Mutations in a nanobody directed at a PD-(D/E)XK endonuclease-like protein

The surface covered by the nanobody was a patchwork of helices and loops, with aromatic and aliphatic side chains lying among charged ones. It belonged to a PD-(D/E)XK endonuclease-like domain-containing protein from an Acidobacteriota bacterium, and the sequence used may represent only one domain. All structures and binding outcomes described here were computed rather than measured.

The target sequence was: MTAVNGVGGKEAAMAEKRDEVFIWITWLSKVMAGEHACEWASWFKAHHENYAKVPSDFDIAKWKIEHTRRLRELRLQRQKLGERVFVEGENQIRCASPQGMIVAGKPDLISVRNGAPKIYDVKTGQPRSSNEVQVMLYMHLLPQAIPAYRGMRPTGCVVYNDSRVEIPAEAVDESFAENFEYFLDVIGSEAAAIKVPSRNECKFCDIAKSECPERIEG

The starting nanobody (VHH), of 121 residues, was: QVQLVESGGGSVQAGGSLRLSCAASGYTLKNALNAWFRQAPGKGDERVAVIRAPLGLTNYADSVKGRFTISQDNAKNTVYLQMNSLKPEDTALYYCASFRRGKPSGNSGNWGQGTQVTVSS

Predicted structure:
Amino acid sequence: MTAVNGVGGKEAAMAEKRDEVFIWITWLSKVMAGEHACEWASWFKAHHENYAKVPSDFDIAKWKIEHTRRLRELRLQRQKLGERVFVEGENQIRCASPQGMIVAGKPDLISVRNGAPKIYDVKTGQPRSSNEVQVMLYMHLLPQAIPAYRGMRPTGCVVYNDSRVEIPAEAVDESFAENFEYFLDVIGSEAAAIKVPSRNECKFCDIAKSECPERIEG
Amino acid sequence: QVQLVESGGGSVQAGGSLRLSCAASGYTLKNALNAWFRQAPGKGDERVAVIRAPLGLTNYADSVKGRFTISQDNAKNTVYLQMNSLKPEDTALYYCASFRRGKPSGNSGNWGQGTQVTVSS
Repeated sequence: MTAVNGVGGKEAAMAEKRDEVFIWITWLSKVMAGEHACEWASWFKAHHENYAKVPSDFDIAKWKIEHTRRLRELRLQRQKLGERVFVEGENQIRCASPQGMIVAGKPDLISVRNGAPKIYDVKTGQPRSSNEVQVMLYMHLLPQAIPAYRGMRPTGCVVYNDSRVEIPAEAVDESFAENFEYFLDVIGSEAAAIKVPSRNECKFCDIAKSECPERIEG
Repeated sequence: QVQLVESGGGSVQAGGSLRLSCAASGYTLKNALNAWFRQAPGKGDERVAVIRAPLGLTNYADSVKGRFTISQDNAKNTVYLQMNSLKPEDTALYYCASFRRGKPSGNSGNWGQGTQVTVSS
């Protein structure tokens, strides 16, 4: 009953504030790349869980099948070249910021050759700059998160269906680190981040109108 | 009094160009996320382009990428949208909006009234 959602009572939201602010690297990458103008969506999810969600028609099963196939192919390829390969759960990043915020991510594949780590991320969709930022964030955080990589400067690679984007260690420079800290602070702040309602972003946002009255549907 | 005023709209043939301006008064664009939106009849607001302080990061809707350019002149407190290679489907009311980090309630931004762009075949 749509009318009841519009009447005064904004606090029908069921969202629960998290004990610790929690940020996925994939959220940061899209905000940092400018792909997501609505910082608020990431901010809200970083501070809350169990919020009311819009049902998704995204075919997660189809995506998982293709992603898994491509990741297995990549793993075998790197192993055939004699590299040590670590996949998914072996690569879990979980860092606490100085402010106590949790930053988490899970690189698809890390290969080590002659002691030099390289991070691979498999993408099944079209190239986007946020894909490169995601790998750069992994490169930045891996040495901080996993003792085996401490002191190292990983390289990266975004793997598309028909191409690859190589990312040198130097891409993660002081400017990139400053941008990371800036956006981490924006999303991790107690103050609400910028909400930018739009048809083209809200269409893919899972936060329901009961949680976000400004949500644009259509 | 916050006011965002658009100008530069009009009618143009397909393939043509227009430059929209959005001048702000009572409000400083320098420290905000500034955006151009468009609304075609019967559709929700589409975000066309964004320029975000303090880094000056830009982003564009896929439908206009490569054809439109957002820019900002902080001395004039004005945001611009250069629209090239216009198509009939770009016909819409174009308006600017400016957003700052708000209260926890997710406060809405400041919006202009809009300027009509009509692209004929």

In the starting model, the binder's CDR2 lay against target Y182 and F183, while binder L33 in CDR1 and F99 in CDR3 rested on target I194 and V196. Binder R52 and R101 both formed salt bridges with target E39. The framework also took part, pairing its E46, R47 and D62 with target R199, E201 and R128, respectively. Each candidate was made from the best design so far and compared with it.

The first candidate carried G106->W in CDR3, where the glycine had only grazed target K195 and E214. Its predicted binding was weaker than that of the starting design. The tryptophan lay against target V196, P197 and E214, but the added contact may not have repaid the cost of fitting a large ring into the loop and giving up glycine's flexibility.

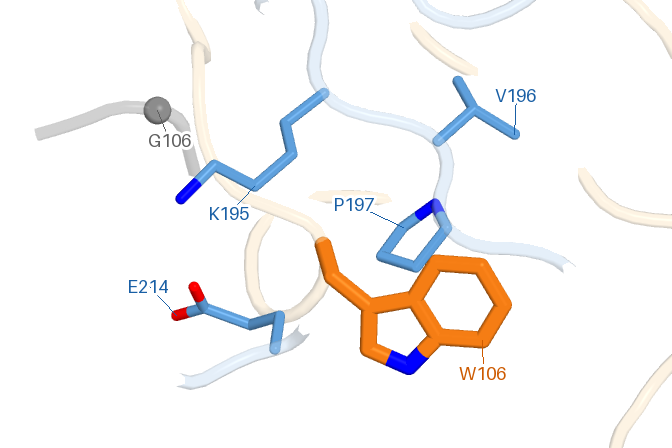
G106->W near target K195, V196, P197 and E214, with the old binder laid onto the new pose, the old side chain gray, the new one orange and target residues blue. Throughout, dashed lines are the polar contacts of just the one model drawn; the text goes by what most predictions agree on, which may be fewer bonds.

R100->S + N107->S changed a CDR3 arginine that brushed target I194 and an asparagine with no consistent partner. Binding held steady in the model, and the starting design was retained. S100 still brushed I194, and S107 just reached target E214, suggesting that both positions were peripheral.

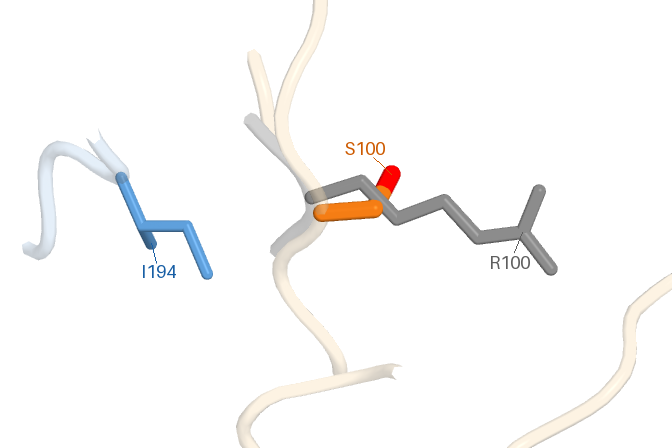
R100->S beside target I194.

R100->K replaced the same arginine at the edge of target I194 while keeping its positive charge. The binder's predicted hold was essentially unchanged, and the mutation was not kept. Lysine made the same marginal contact, so the guanidinium group appeared to have no special role there.

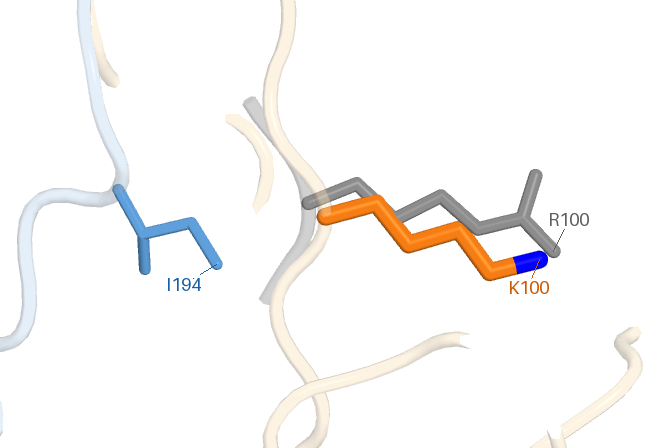
R100->K beside target I194.

R52->E + F99->I altered both CDR2 and CDR3. Besides pairing with target E39, R52 had hydrogen-bonded to the backbone of target V31 and H36 and leaned on F183, while binder F99 had covered target I194 and V196. Predicted binding was far weaker than that of the best design so far. The candidate could not be placed reliably on the target, so no new contacts could be assigned. A glutamate facing E39 would plausibly turn attraction into repulsion, but its effect could not be separated from the loss of the aromatic ring.

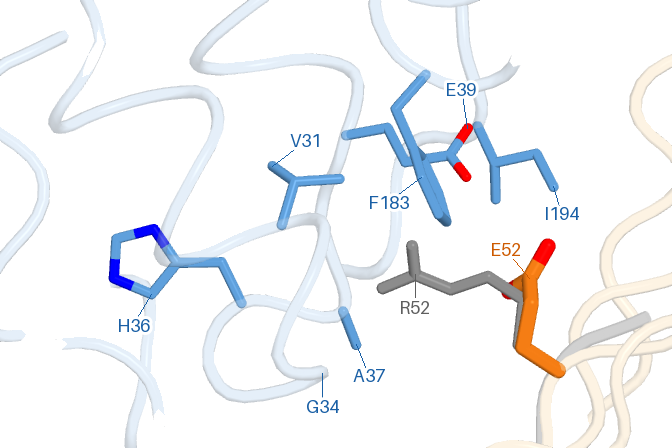
R52->E, with the variant laid onto the earlier design's pose, near target V31, H36, E39 and F183.

A53->E introduced an acid into CDR2, where the alanine had only skimmed target Y182. Modelled binding rose, and this became the best design so far. E53 itself still only skimmed Y182, but contacts nearby rearranged. Binder R52 settled against Y182 and gave up its bonds to the V31 and H36 backbone, binder N59 gained a hydrogen bond to the backbone of target A33, and binder R101 lost its salt bridge with E39. The benefit may have been indirect, as these mixed changes did not clearly explain it.

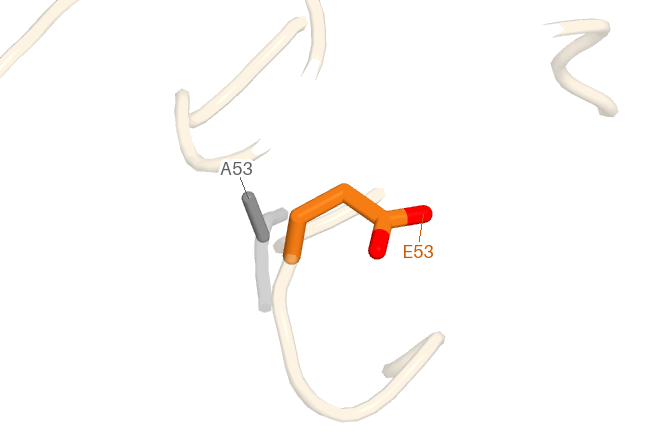
A53->E, with no target residue close enough to be drawn.

With E53 carried forward, G102->L replaced a CDR3 glycine in slight contact with target A192. The binder's computed hold was weaker. Leucine engaged A192 no more firmly, and binder L55 lost contact with target N179. As at position 106, the loop may have depended on glycine's small size or backbone freedom.

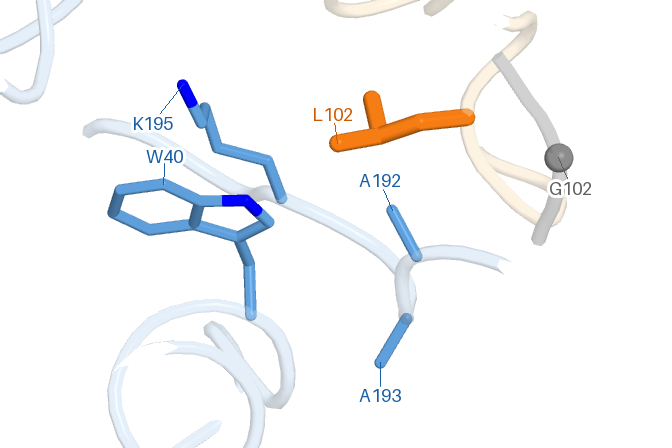
G102->L near target W40, A192, A193 and K195.

F99->M exchanged the ring lying on target I194 and V196 for a flexible hydrophobic chain. This candidate was predicted to bind less well than the best design so far. Methionine reached both residues, but binder L33 left target A37, binder L55 left N179, and binder N59 moved its hydrogen bond from the A33 backbone to that of G34. The rigid ring may have helped to seat the rest of the interface.

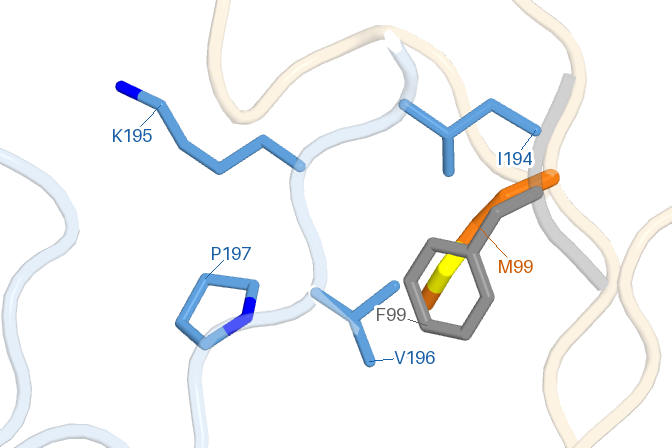
F99->M against target I194, K195, V196 and P197.

F99->L + S108->G replaced that same ring, together with a CDR3 serine that grazed target K195. Binding dropped, according to the model. L99 touched target I194 but no longer V196, G108 had no consistent contact, and binder N59 lost its bond to the A33 backbone. Poorer coverage of the hydrophobic patch was a likely cause, although the new glycine could have contributed.

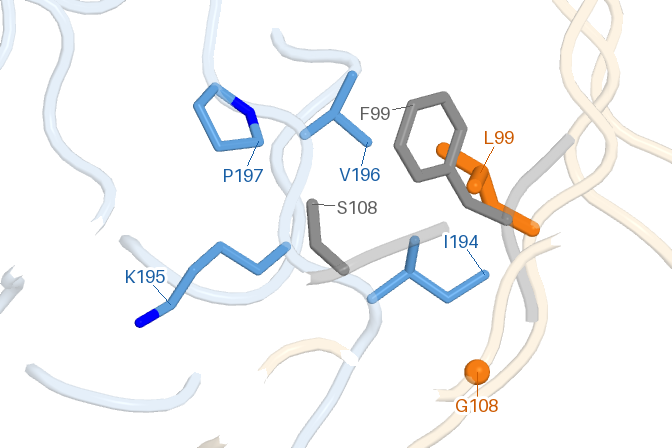
F99->L + S108->G near target I194, K195, V196 and P197.

L33->F enlarged the CDR1 leucine that sat against target A37, I194 and V196. The predicted hold on the target was far weaker. The binder shifted, leaving F33 against target G34 and A37 and bringing binder V50 onto G34, while binder R52 lost both its salt bridge with E39 and its contact with Y182. The ring was probably too bulky for the space that leucine had filled.

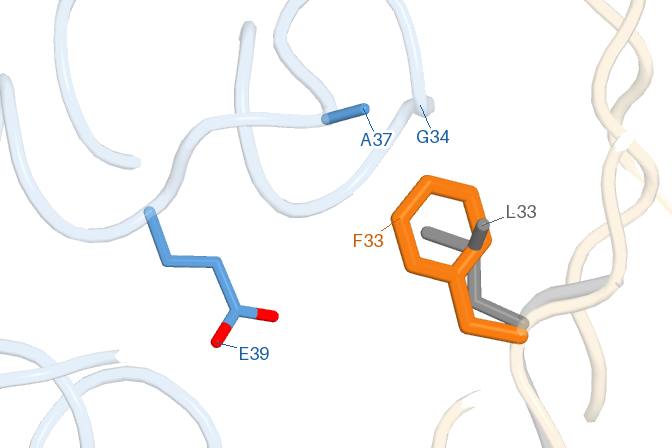
L33->F near target G34, A37 and E39, with the old binder laid onto the new pose.

P54->N removed a CDR2 proline that rested on target Y182. Predicted binding was stronger than that of the best design so far, and N54 was carried forward with E53. The asparagine had no consistent target contact. Binder E46 gained packing against target R199, whereas binder R52 and L55 lost contact with Y182 and N179, respectively. The contacts did not explain the gain, though releasing proline's backbone constraint may have let the loop settle differently.

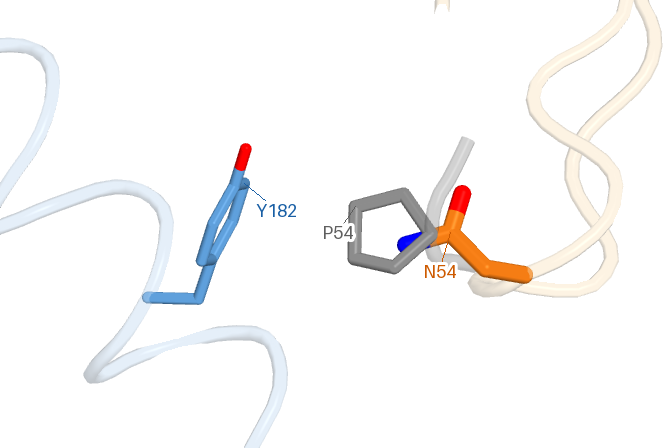
P54->N beside target Y182.

L57->Q + R100->L changed a CDR2 leucine, which by then lay on target A33 and G34, and the arginine bordering target I194. Computed binding fell. Q57 hydrogen-bonded to the backbone of target M32, and L100 remained marginal to I194. Since position 100 had tolerated other residues, the loss of a hydrophobic side chain at 57 seemed the likelier cause, but neither mutation was tested alone.

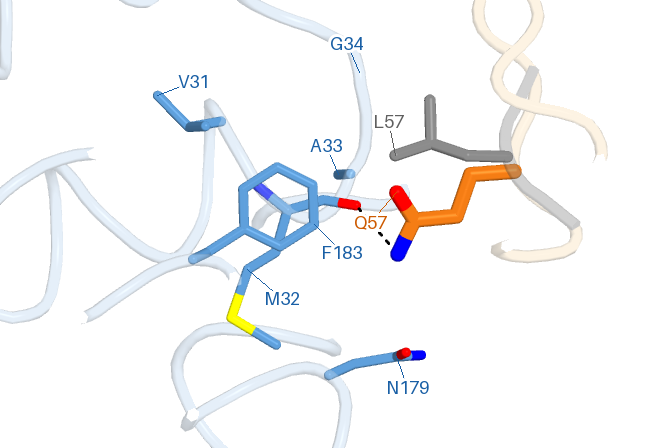
L57->Q near target M32, A33, G34 and F183.

L55->F + L57->I replaced two CDR2 leucines, the first lying on target Y182 and F183 and the second on A33 and G34. The binder's modelled hold was stronger, and both mutations joined the best design so far. F55 spanned target N179, Y182 and F183, and I57 also met F183. Binder R52 gained contact with F183, as did binder R101 with target D185. The pair probably fitted the aromatic face of this helix more closely, although the credit could not be divided between them.

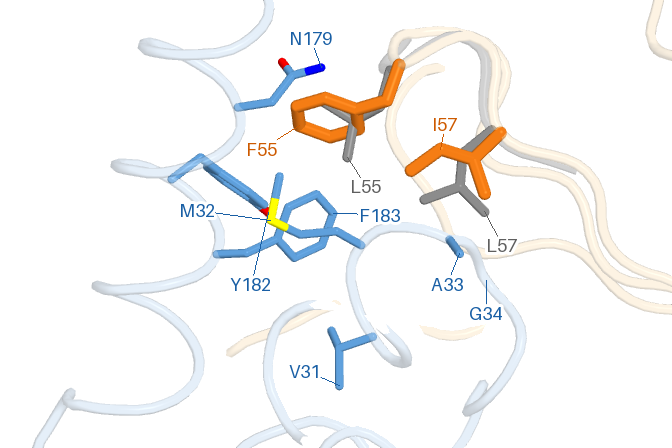
L55->F + L57->I near target A33, G34, N179, Y182 and F183.

L33->F + F99->Y enlarged the leucine, now resting on target A37, and added a hydroxyl to the ring over target I194 and V196. Binding was predicted to be weaker than that of the best design so far. Both new residues kept those partners, and binder R47 and I57 gained contact with target A37 and A33, respectively. The contacts thus offered no clear explanation. F33 had been unfavorable by itself, leaving the effect of Y99 unresolved.

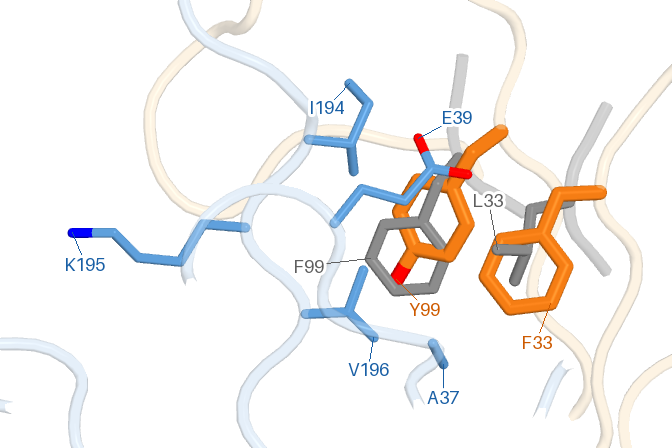
L33->F + F99->Y near target A37, E39, I194 and V196.

I57->A shortened the side chain that met target F183. Binding declined in the model. Alanine only grazed target M32 and A33, and binder N59 lost its hydrogen bond to the A33 backbone. This suggested that position 57 needed enough hydrophobic bulk to fill the space beside F183.

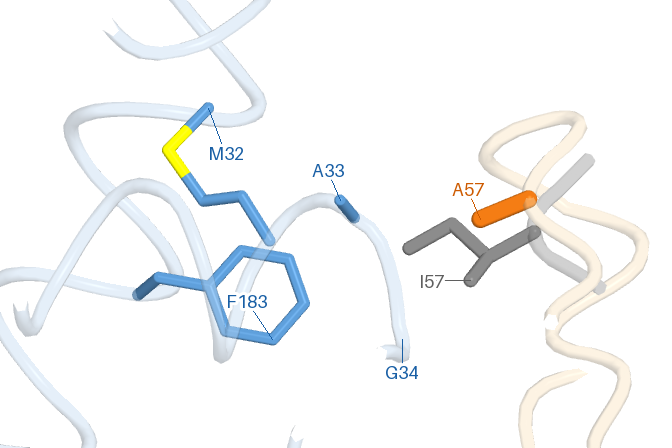
I57->A near target M32, A33, G34 and F183.

L33->F + F55->Y changed the leucine on target A37 and the ring spanning target N179, Y182 and F183. The binder's expected hold was weaker. F33 stayed on A37, which binder R47 now also touched, and Y55 kept N179 and Y182 but lost F183. The hydroxyl may have displaced the ring, although F33 alone could have accounted for the decline.

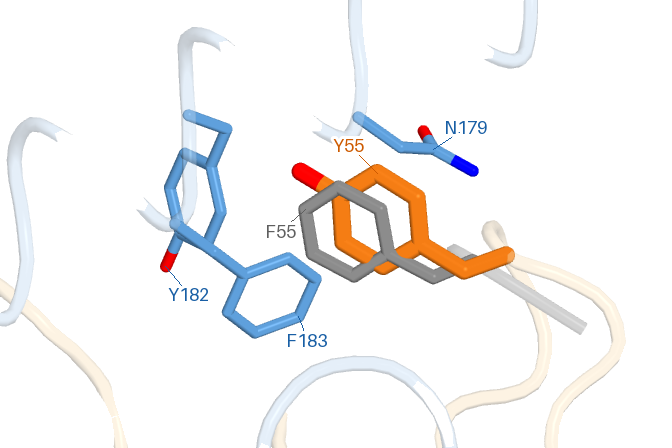
F55->Y against target N179, Y182 and F183.

The best design overall carried A53->E + P54->N + L55->F + L57->I, all in CDR2. It was predicted to bind far better than the starting nanobody, and its interface was modelled with confidence.

Its sequence was: QVQLVESGGGSVQAGGSLRLSCAASGYTLKNALNAWFRQAPGKGDERVAVIRENFGITNYADSVKGRFTISQDNAKNTVYLQMNSLKPEDTALYYCASFRRGKPSGNSGNWGQGTQVTVSS

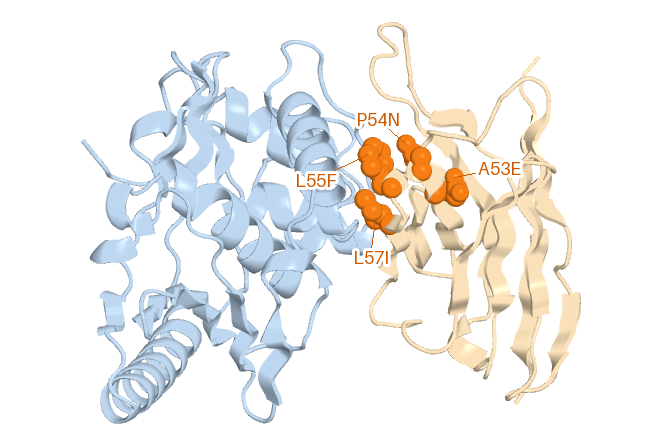
The whole final complex, with the target pale blue, the binder pale orange and the side chains that differ from the start shown as orange spheres.

Taken together, the predictions favored a binder that covered target N179, Y182 and F183 with hydrophobic CDR2 side chains, with phenylalanine at 55 and isoleucine at 57 the best combination tried. They also favored glutamate at 53 and asparagine at 54, although neither made substantial contact. At target A37 they preferred leucine at binder position 33, and over target I194 and V196 they preferred phenylalanine at 99.

Around this packing, the best model retained salt bridges from binder R52, E46, R47 and D62 to target E39, R199, E201 and R128, respectively. It also paired binder R101 with target D185 and hydrogen-bonded binder N59 to the target backbone, though none of these polar residues was mutated alone. Binder positions 100 and 107 appeared tolerant of polar replacements. The predictions argued against phenylalanine at 33, alanine at 57, methionine at 99 and bulky replacements for G102 and G106, and, less certainly, against glutamine at 57, aliphatic residues at 99 and charge reversal at 52. On this surface they appeared to favor well-fitting side chains over added contact alone.